Fitting a nanobody to a RES domain-containing protein

This site asks a binder to cover greasy helical side chains while also satisfying a glutamate and the exposed backbone of a nearby loop. Burying hydrocarbon is generally favorable, but burying a polar group without a partner is costly. The target is a RES domain-containing protein from Hyphomicrobiales. All structures and outcomes here are computed predictions, and none is an experimental measurement.

Target sequence: MPFFHATFRKHLNSIRRHGLGADGHGTNWPGCAAGVYLAAHPAICVSVMLEHYLAYGDPSSVPSEHLDEICVIVVDDSRVRSDRLLADPQTSRSDSFVYSGVIDISGLPVLGVEEALAV

Starting nanobody: EVQLVESGGGVVQPGGSLRLSCVASRITIRLVLTAWYRQTPGNQRDWLATISYFGNTFYADSVKGRFTVSRDNAKNTVYLQMNSLRPEDTALYYCRDNVLDYWGQGTLVTVSS

The two are predicted to dock like this:
């Protein structure tokens, strides 16, 4: 069962070079706890990215250029150690996690938002 | 191709209530950021309400306090509860996926005495 991580496309080269969650190469929002946010479904991680636009933008629309900036990394469960997964401390749901470690994303699929939401 | 499907429209007297539903035509498409609009003949579509995946809601001033948008993520369904309906609310009501820009065909609401 794969995990999903949403990020901005401008970070992909750094993430591929150094790993997801490496020091100075993560893409967490300001004020987030250290670690890699992983979701059980693409809709969750995409929605986290979009909440920023809703807080500071127009709730009636998301411009297509903002959607083009977002991608979703499909993280095979073989790349993730279960003993490093922690449930998201802000929710009791079992569908979001914080991972302590660095994930090699070589060879993993990277999807646009439309493709990710069709999974 | 993906379509949204609205339901729950009908004829109601002023002061009445209706609940509209919105689902995706393909079970695999997740509704993330969903909005309701309405349209009267000869006019542009008017934005009414938006709901995020996590349940944050936003409303146009014209419907605040009367309309409530909600969602059930397990059913991949978004709802519009319309209370205290007025003849001016008569319109074709649409849901829209604001992320993928998919629209439904609309459901007609008629408020008449």
């Amino acid at each position: 069962m794969p995990f999903f991580h949403a990020t901005f496309r401008k970070h992909l080269n750094s993430i591929r070079r150094h790993g997801l969650g490496a020091d100075g190469h993560g893409t967490n929002w300001p004020g987030c706890a250290a670690g890699v946010y992983l979701a059980a479904h693409p809709a969750i991680c995409v929605s986290v990215m979009l909440e920023h636009y809703l807080a500071y933008g127009d709730p009636s629309s998301v411009p297509s250029e903002h959607l083009d900036e977002i991608c979703v990394i499909v993280v095979d469960d073989s790349r993730v150690r279960s003993d490093r997964l922690l449930a998201d401390p802000q929710t009791s749901r079992s569908d979001s996690f914080v991972y302590s470690g660095v994930i090699d994303i070589s060879g993993l699929p990277v999807l646009g938002v439309e493709e990710a939401l069709a999974v | 191709e993906v379509q949204l499907v609205e339901s729950g429209g009908g004829v109601v007297q002023p002061g009445g209530s209706l609940r509209l539903s919105c689902v995706a035509s393909r079970i695999t498409i997740r509704l993330v950021l969903t909005a309701w609009y309405r349209q009267t003949p000869g006019n542009q579509r008017d934005w009414l309400a938006t709901i995020s995946y996590f349940g944050n809601t936003f409303y146009a001033d014209s419907v605040k306090g009367r309309f409530t948008v909600s969602r059930d993520n397990a059913k991949n369904t978004v709802y519009l509860q319309m209370n205290s309906l007025r003849p001016e609310d008569t319109a074709l009501y649409y849901c829209r996926d604001n992320v993928l820009d998919y629209w439904g065909q609309g459901t007609l609401v008629t408020v008449s005495s």

Numbering runs sequentially along each chain rather than following an antibody scheme. Residues belong to the binder unless marked as the target's, and each trial modifies the parent, meaning the best design so far.

Trial 1 is I29L+S52V+Y53K+Y102L. I29 rests on target A118, S52 hydrogen-bonds to target E51, Y53 covers target A43, I44 and S47, and Y102 grazes target E114. The predicted outcome is a large loss, with no reliable pose. Valine cannot hydrogen-bond through its side chain and lysine brings charge to a mostly nonpolar patch, so either could be responsible.

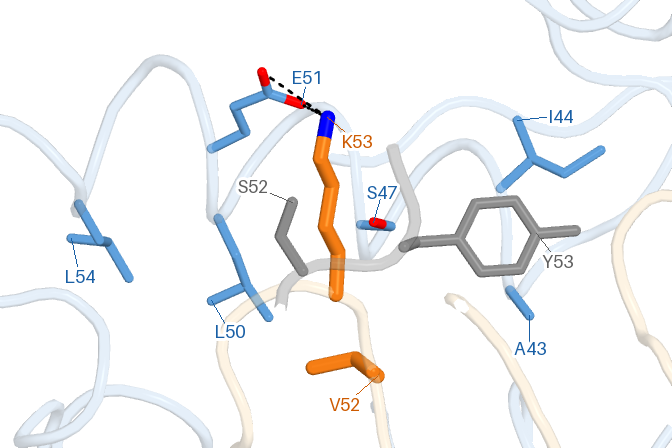
Y53K and S52V near target I44, S47 and E51, with old side chains gray, new ones orange and target residues blue. In every panel, a dashed line is a polar contact in that particular model; the text goes by what most predictions agree on, which may be fewer bonds.

Trial 2, S52N+N56K, changes two CDR2 residues that hydrogen-bond to target E51. Against the parent, it loses on predicted affinity. N52 keeps its bond, but K56 finds no lasting partner. A positive charge near the glutamate apparently does not guarantee a salt bridge.

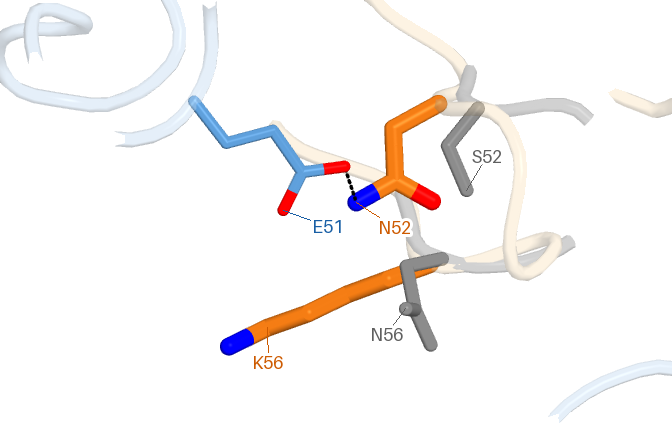
S52N and N56K beside target E51, with the old binder laid onto the new pose.

Trial 3 is Y53W+F54P. Y53 lies on target A43, I44 and S47, and F54 on target I44, S47, V48 and E51. Modelled binding falls sharply, and no dependable pose emerges. Proline removes an aromatic ring and restricts the backbone, while tryptophan may be too bulky.

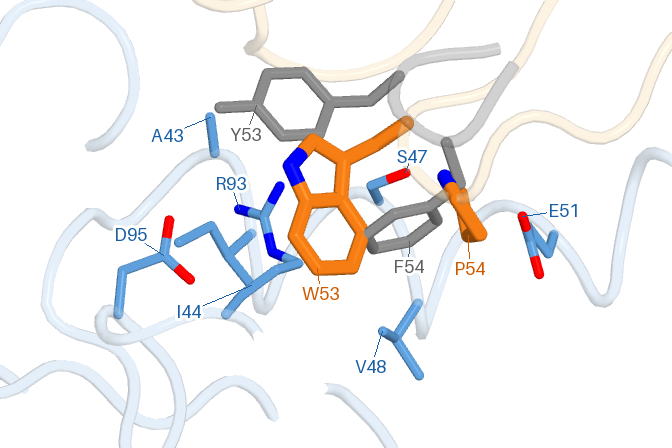
Y53W and F54P near target I44, S47, V48 and E51.

Trial 4 is I29S+S52T+V99F+Y102K. The old residues touch target A118, E51, L67 and, faintly, E114, respectively. The computed result is a loss. T52 keeps the hydrogen bond and F99 spreads over target V46, L50, L67, V113 and L117, but S29 and K102 make no stable contact. Any benefit from the larger ring seems to be outweighed.

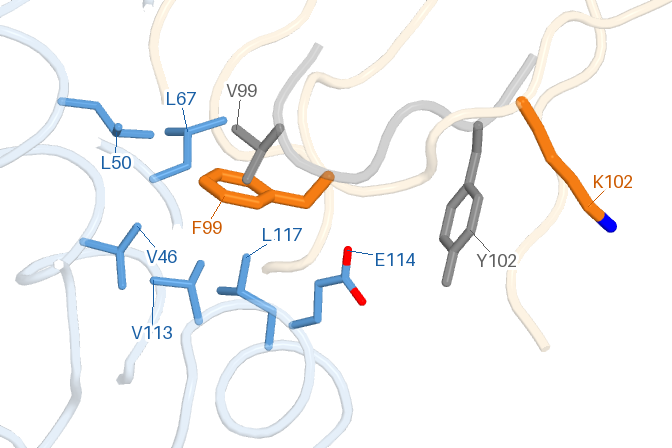
V99F and Y102K near target V46, L50, L67, E114 and L117.

Trial 5 is L33F+S52W+F54N+R96H. L33 touches target L54, S52 bonds to target E51, F54 covers the helix around target V48, and R96 bonds to the target S60 backbone. The variant loses heavily on predicted affinity and has no trustworthy pose. Crowding at 52 and lost hydrophobic cover at 54 are both plausible causes.

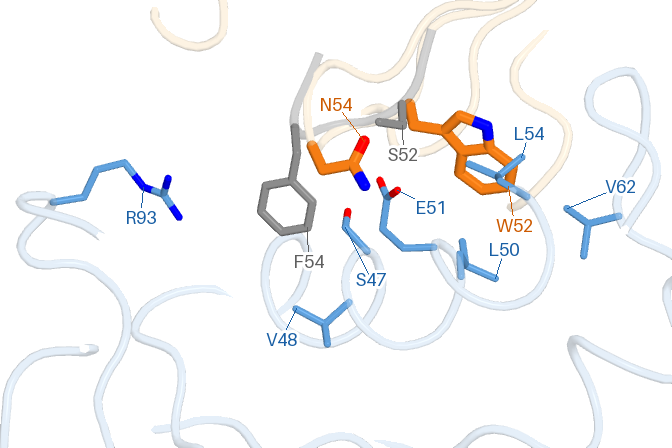
F54N and S52W near target V48 and E51, with the variant laid onto the earlier design's pose.

Trial 6 is R30P+N98Q. R30 leans on target A43, and N98 bonds to the target S60 backbone. With these in place, predicted binding rises, and both are carried forward. P30 sits against target H41 and I44, Q98 bonds to the target P59 backbone, and Y53 gains target V48 and a hydrogen bond to target D88. Proline may stiffen CDR1 while offering a nonpolar face, though the credit cannot be split.

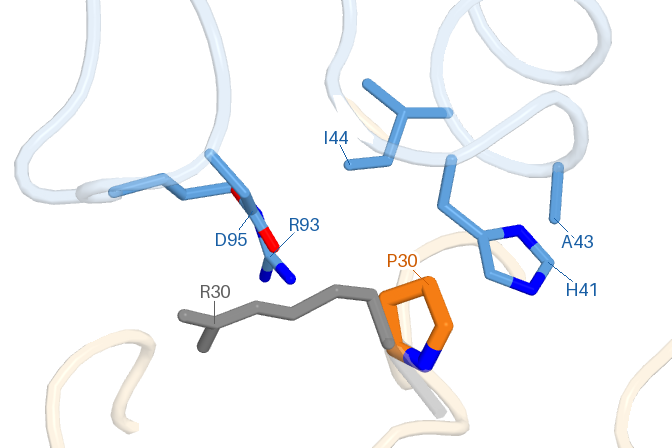
R30P near target H41, A43 and I44, with the old binder laid onto the new pose.

Trial 7 is T28G+L33Q+Y53F+N56R. T28 brushes target H41, L33 touches target L50 and L54, and N56 bonds to target E51. Y53 covers target I44, S47, V48 and T91 and bonds to target D88 and S96. The predicted outcome is a gain, making this the new parent. G28 still brushes target H41, and Q33 retains target L54. F53 gives up the hydroxyl's bonds but adds packing on target R93. R56 forms a salt bridge with target E51, which also accepts backbone hydrogen bonds from F53 and F54. Better pairing of that carboxylate is a likely contributor, with arginine's broad guanidinium perhaps managing what lysine did not.

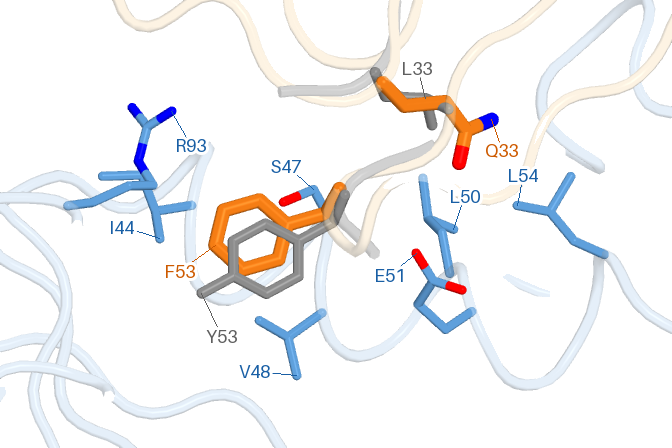
Y53F and L33Q near target I44, S47, V48, E51 and L54.

Trial 8 is G28P+T50R. G28 only skims target H41, whereas T50 packs against target P59 and bonds to its backbone. The variant loses badly on computed affinity. P28 makes no lasting contact, R50 bonds to the target L54 backbone instead, and framework residues Y37 and W47 lose target S60. The long arginine probably disturbs the fit against this loop.

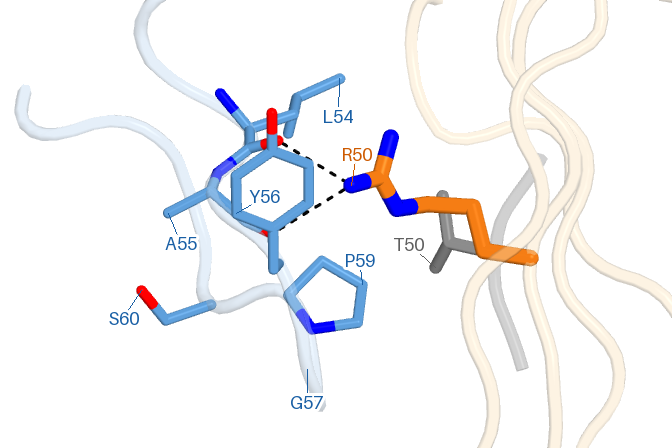
T50R near target L54, P59 and S60.

Trial 9 is L31Y+T50P+S52L+F58W. L31 grazes target R93, T50 and S52 bond to target P59 and E51, and F58 lies on target L54 and P59. Predicted binding falls steeply. Y31 and W58 find hydrogen bonds to target R93 and G57, but P50 and L52 offer only packing, and Y37 and W47 again lose target S60. The new bonds appear to be poor replacements for the old.

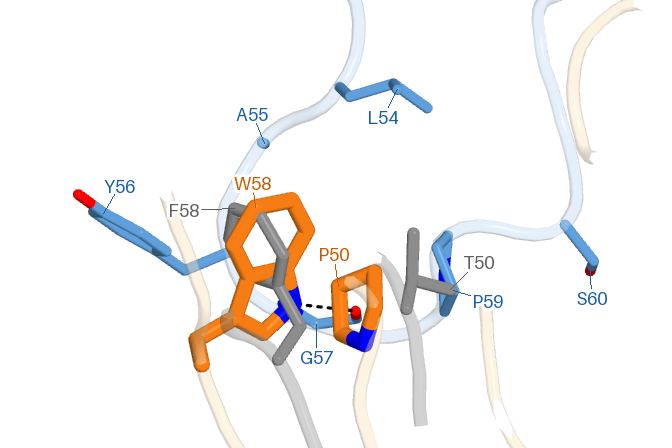
F58W and T50P near target L54, Y56, G57 and P59.

Trial 10 is P30H+V32L+T50N+F54Y. P30 and V32 cover target H41, I44 and S47 between them, T50 holds target P59, and F54 nestles among target W29, V48, E51, Q90 and T91. The modelled outcome is a large loss. The pose moves, with H30 bonding to target R93 and Y54 to target D88, while L32 and N50 scarcely reach the target. Close packing seems to have been traded for less useful polar contacts.

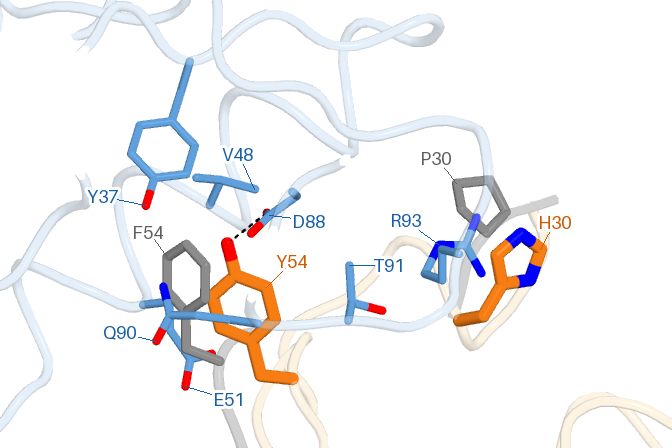
F54Y and P30H near target V48, E51, D88 and R93.

Trial 11 is P30Y+Q33I+F53H+V99H. P30 touches target H41 and I44, Q33 target L54, F53 the patch around target V48, and V99 target A43, V46, S47 and L117. This variant loses heavily on predicted affinity. In a shifted pose, Y30 bonds to target R93 and I33 packs more widely, but H53 keeps only target V48, and H99 touches target L50 and L117. Histidine may be too polar for these spots.

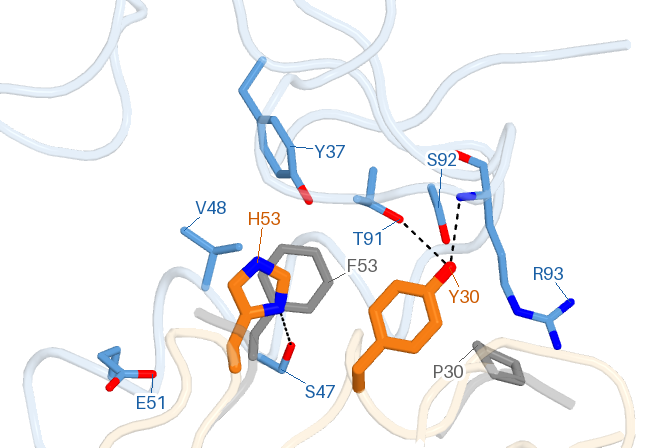
F53H and P30Y near target S47, V48 and R93.

Trial 12 is Q33L+T34V+S52N+Q98K. Q33 touches target L54, T34 has no regular partner, S52 bonds to target E51, and Q98 bonds to the target backbone at P59 and S60. Computed binding falls a long way. L33 adds target V62 and N52 keeps its bond, but K98 loses target P59. The binder also shifts, pulling P30 and V32 off target I44, which may explain the loss.

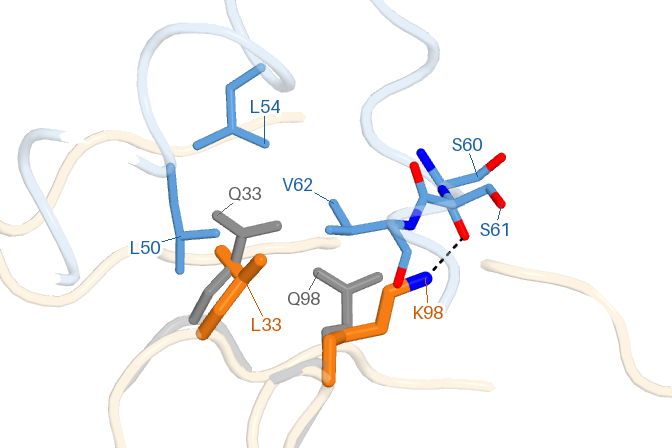
Q98K and Q33L near target L54, S60, S61 and V62, with the old binder laid onto the new pose.

Trial 13 is G28F+P30L+L31V+F53H. G28 and L31 graze target H41 and R93, P30 rests on target H41 and I44, and F53 spans the target from I44 to R93. The predicted outcome is a loss. The new CDR1 residues hardly touch the target, and H53 bonds to target S47 but gives up target T91 and R93. Reduced packing in both loops is the likely cost.

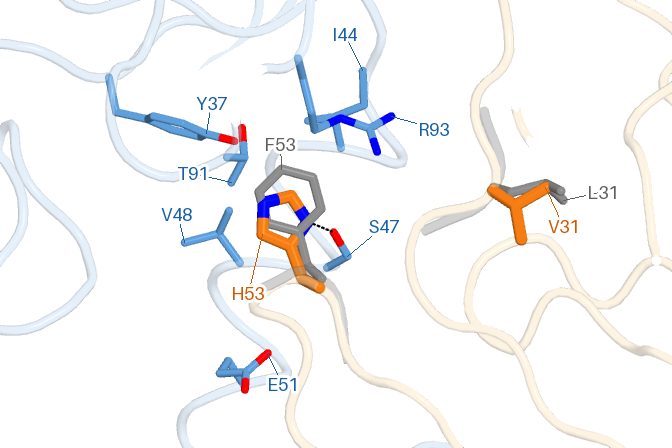
F53H and L31V near target I44, S47, V48 and R93.

Trial 14 is G28P+Q33L+F53Y+Q98L. G28 skims target H41, Q33 touches target L54, F53 covers its patch while bonding to target E51, and Q98 bonds to target P59 and S60. The variant loses on modelled affinity. P28 is out of contact, L33 adds target L50, Y53 lacks the backbone bond to target E51, and L98 merely rests on target P59. The missing hydrogen bonds probably outweigh the added packing.

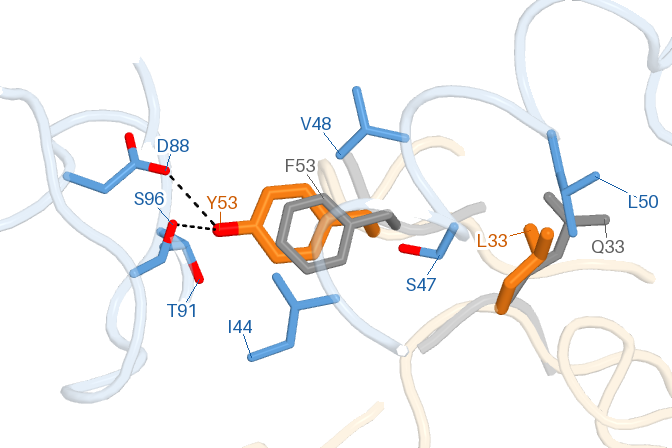
F53Y and Q33L near target I44, V48, L50 and T91.

Trial 15 is G28S+F53L. G28 brushes target H41, and F53 contacts target I44, S47, V48, E51, T91 and R93. Predicted binding stays about level, so the parent is retained. S28 behaves much like glycine, while L53 keeps target S47, V48, T91 and the backbone bond to target E51. An aromatic ring therefore seems dispensable here.

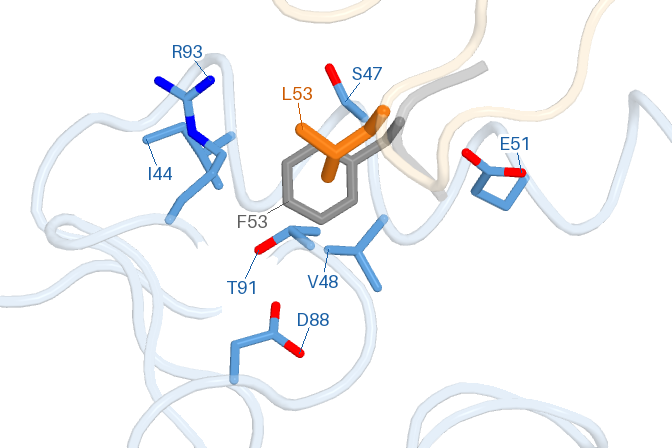
F53L near target S47, V48, E51 and T91.

Trial 16 is G28K+F53Q+F58Y+V99H. G28 grazes target H41, F53 covers the patch around target V48, F58 lies on target L54 and P59, and V99 sits by target V46 and L117. The computed outcome is a large loss, with no credible pose. Making several hydrophobic contacts more polar at once is a plausible cause.

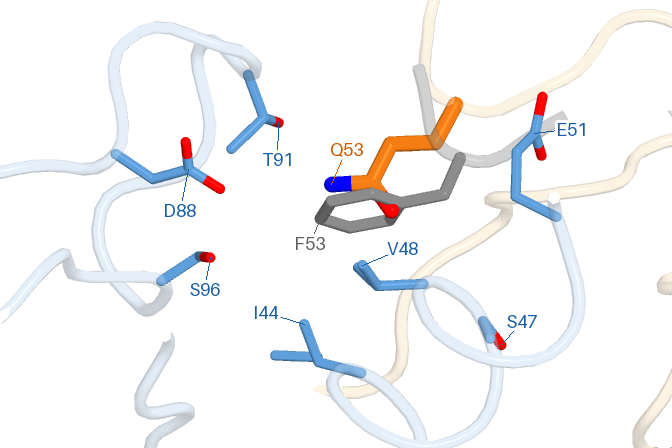
F53Q near target I44, S47, V48 and T91.

The best design overall comes from trial 7 and carries T28G+R30P+L33Q+Y53F+N56R+N98Q. It is predicted to bind far better than the start, with moderate confidence in the modelled interface.

Final nanobody: EVQLVESGGGVVQPGGSLRLSCVASRIGIPLVQTAWYRQTPGNQRDWLATISFFGRTFYADSVKGRFTVSRDNAKNTVYLQMNSLRPEDTALYYCRDQVLDYWGQGTLVTVSS

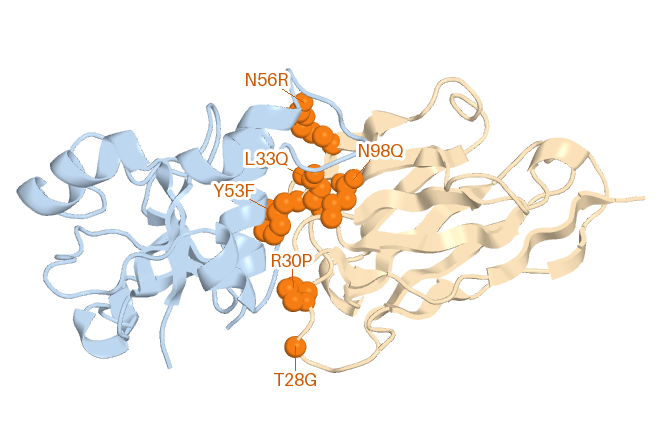
The whole final complex, with the target pale blue, the binder pale orange and side chains that differ from the start as orange spheres.

For this target, the predictions favor nonpolar cover on the helix around target I44 and V48: proline at 30, valine at 32, phenylalanine or leucine at 53, and phenylalanine at 54. Valine at 99 and phenylalanine at 58 extend that cover to target L117 and L54. Target E51 is best served by a small serine at 52, arginine at 56 and the CDR2 backbone. The target's P59 and S60 loop suits threonine at 50 and glutamine at 98, supported by framework Y37 and W47.

The predictions argue against bulk at 50 or 52, charged or strongly polar side chains at 53, histidine at 99, and new contacts bought by displacing the binder from target I44 or S60. Because every trial combines substitutions, these preferences for individual positions remain inferences.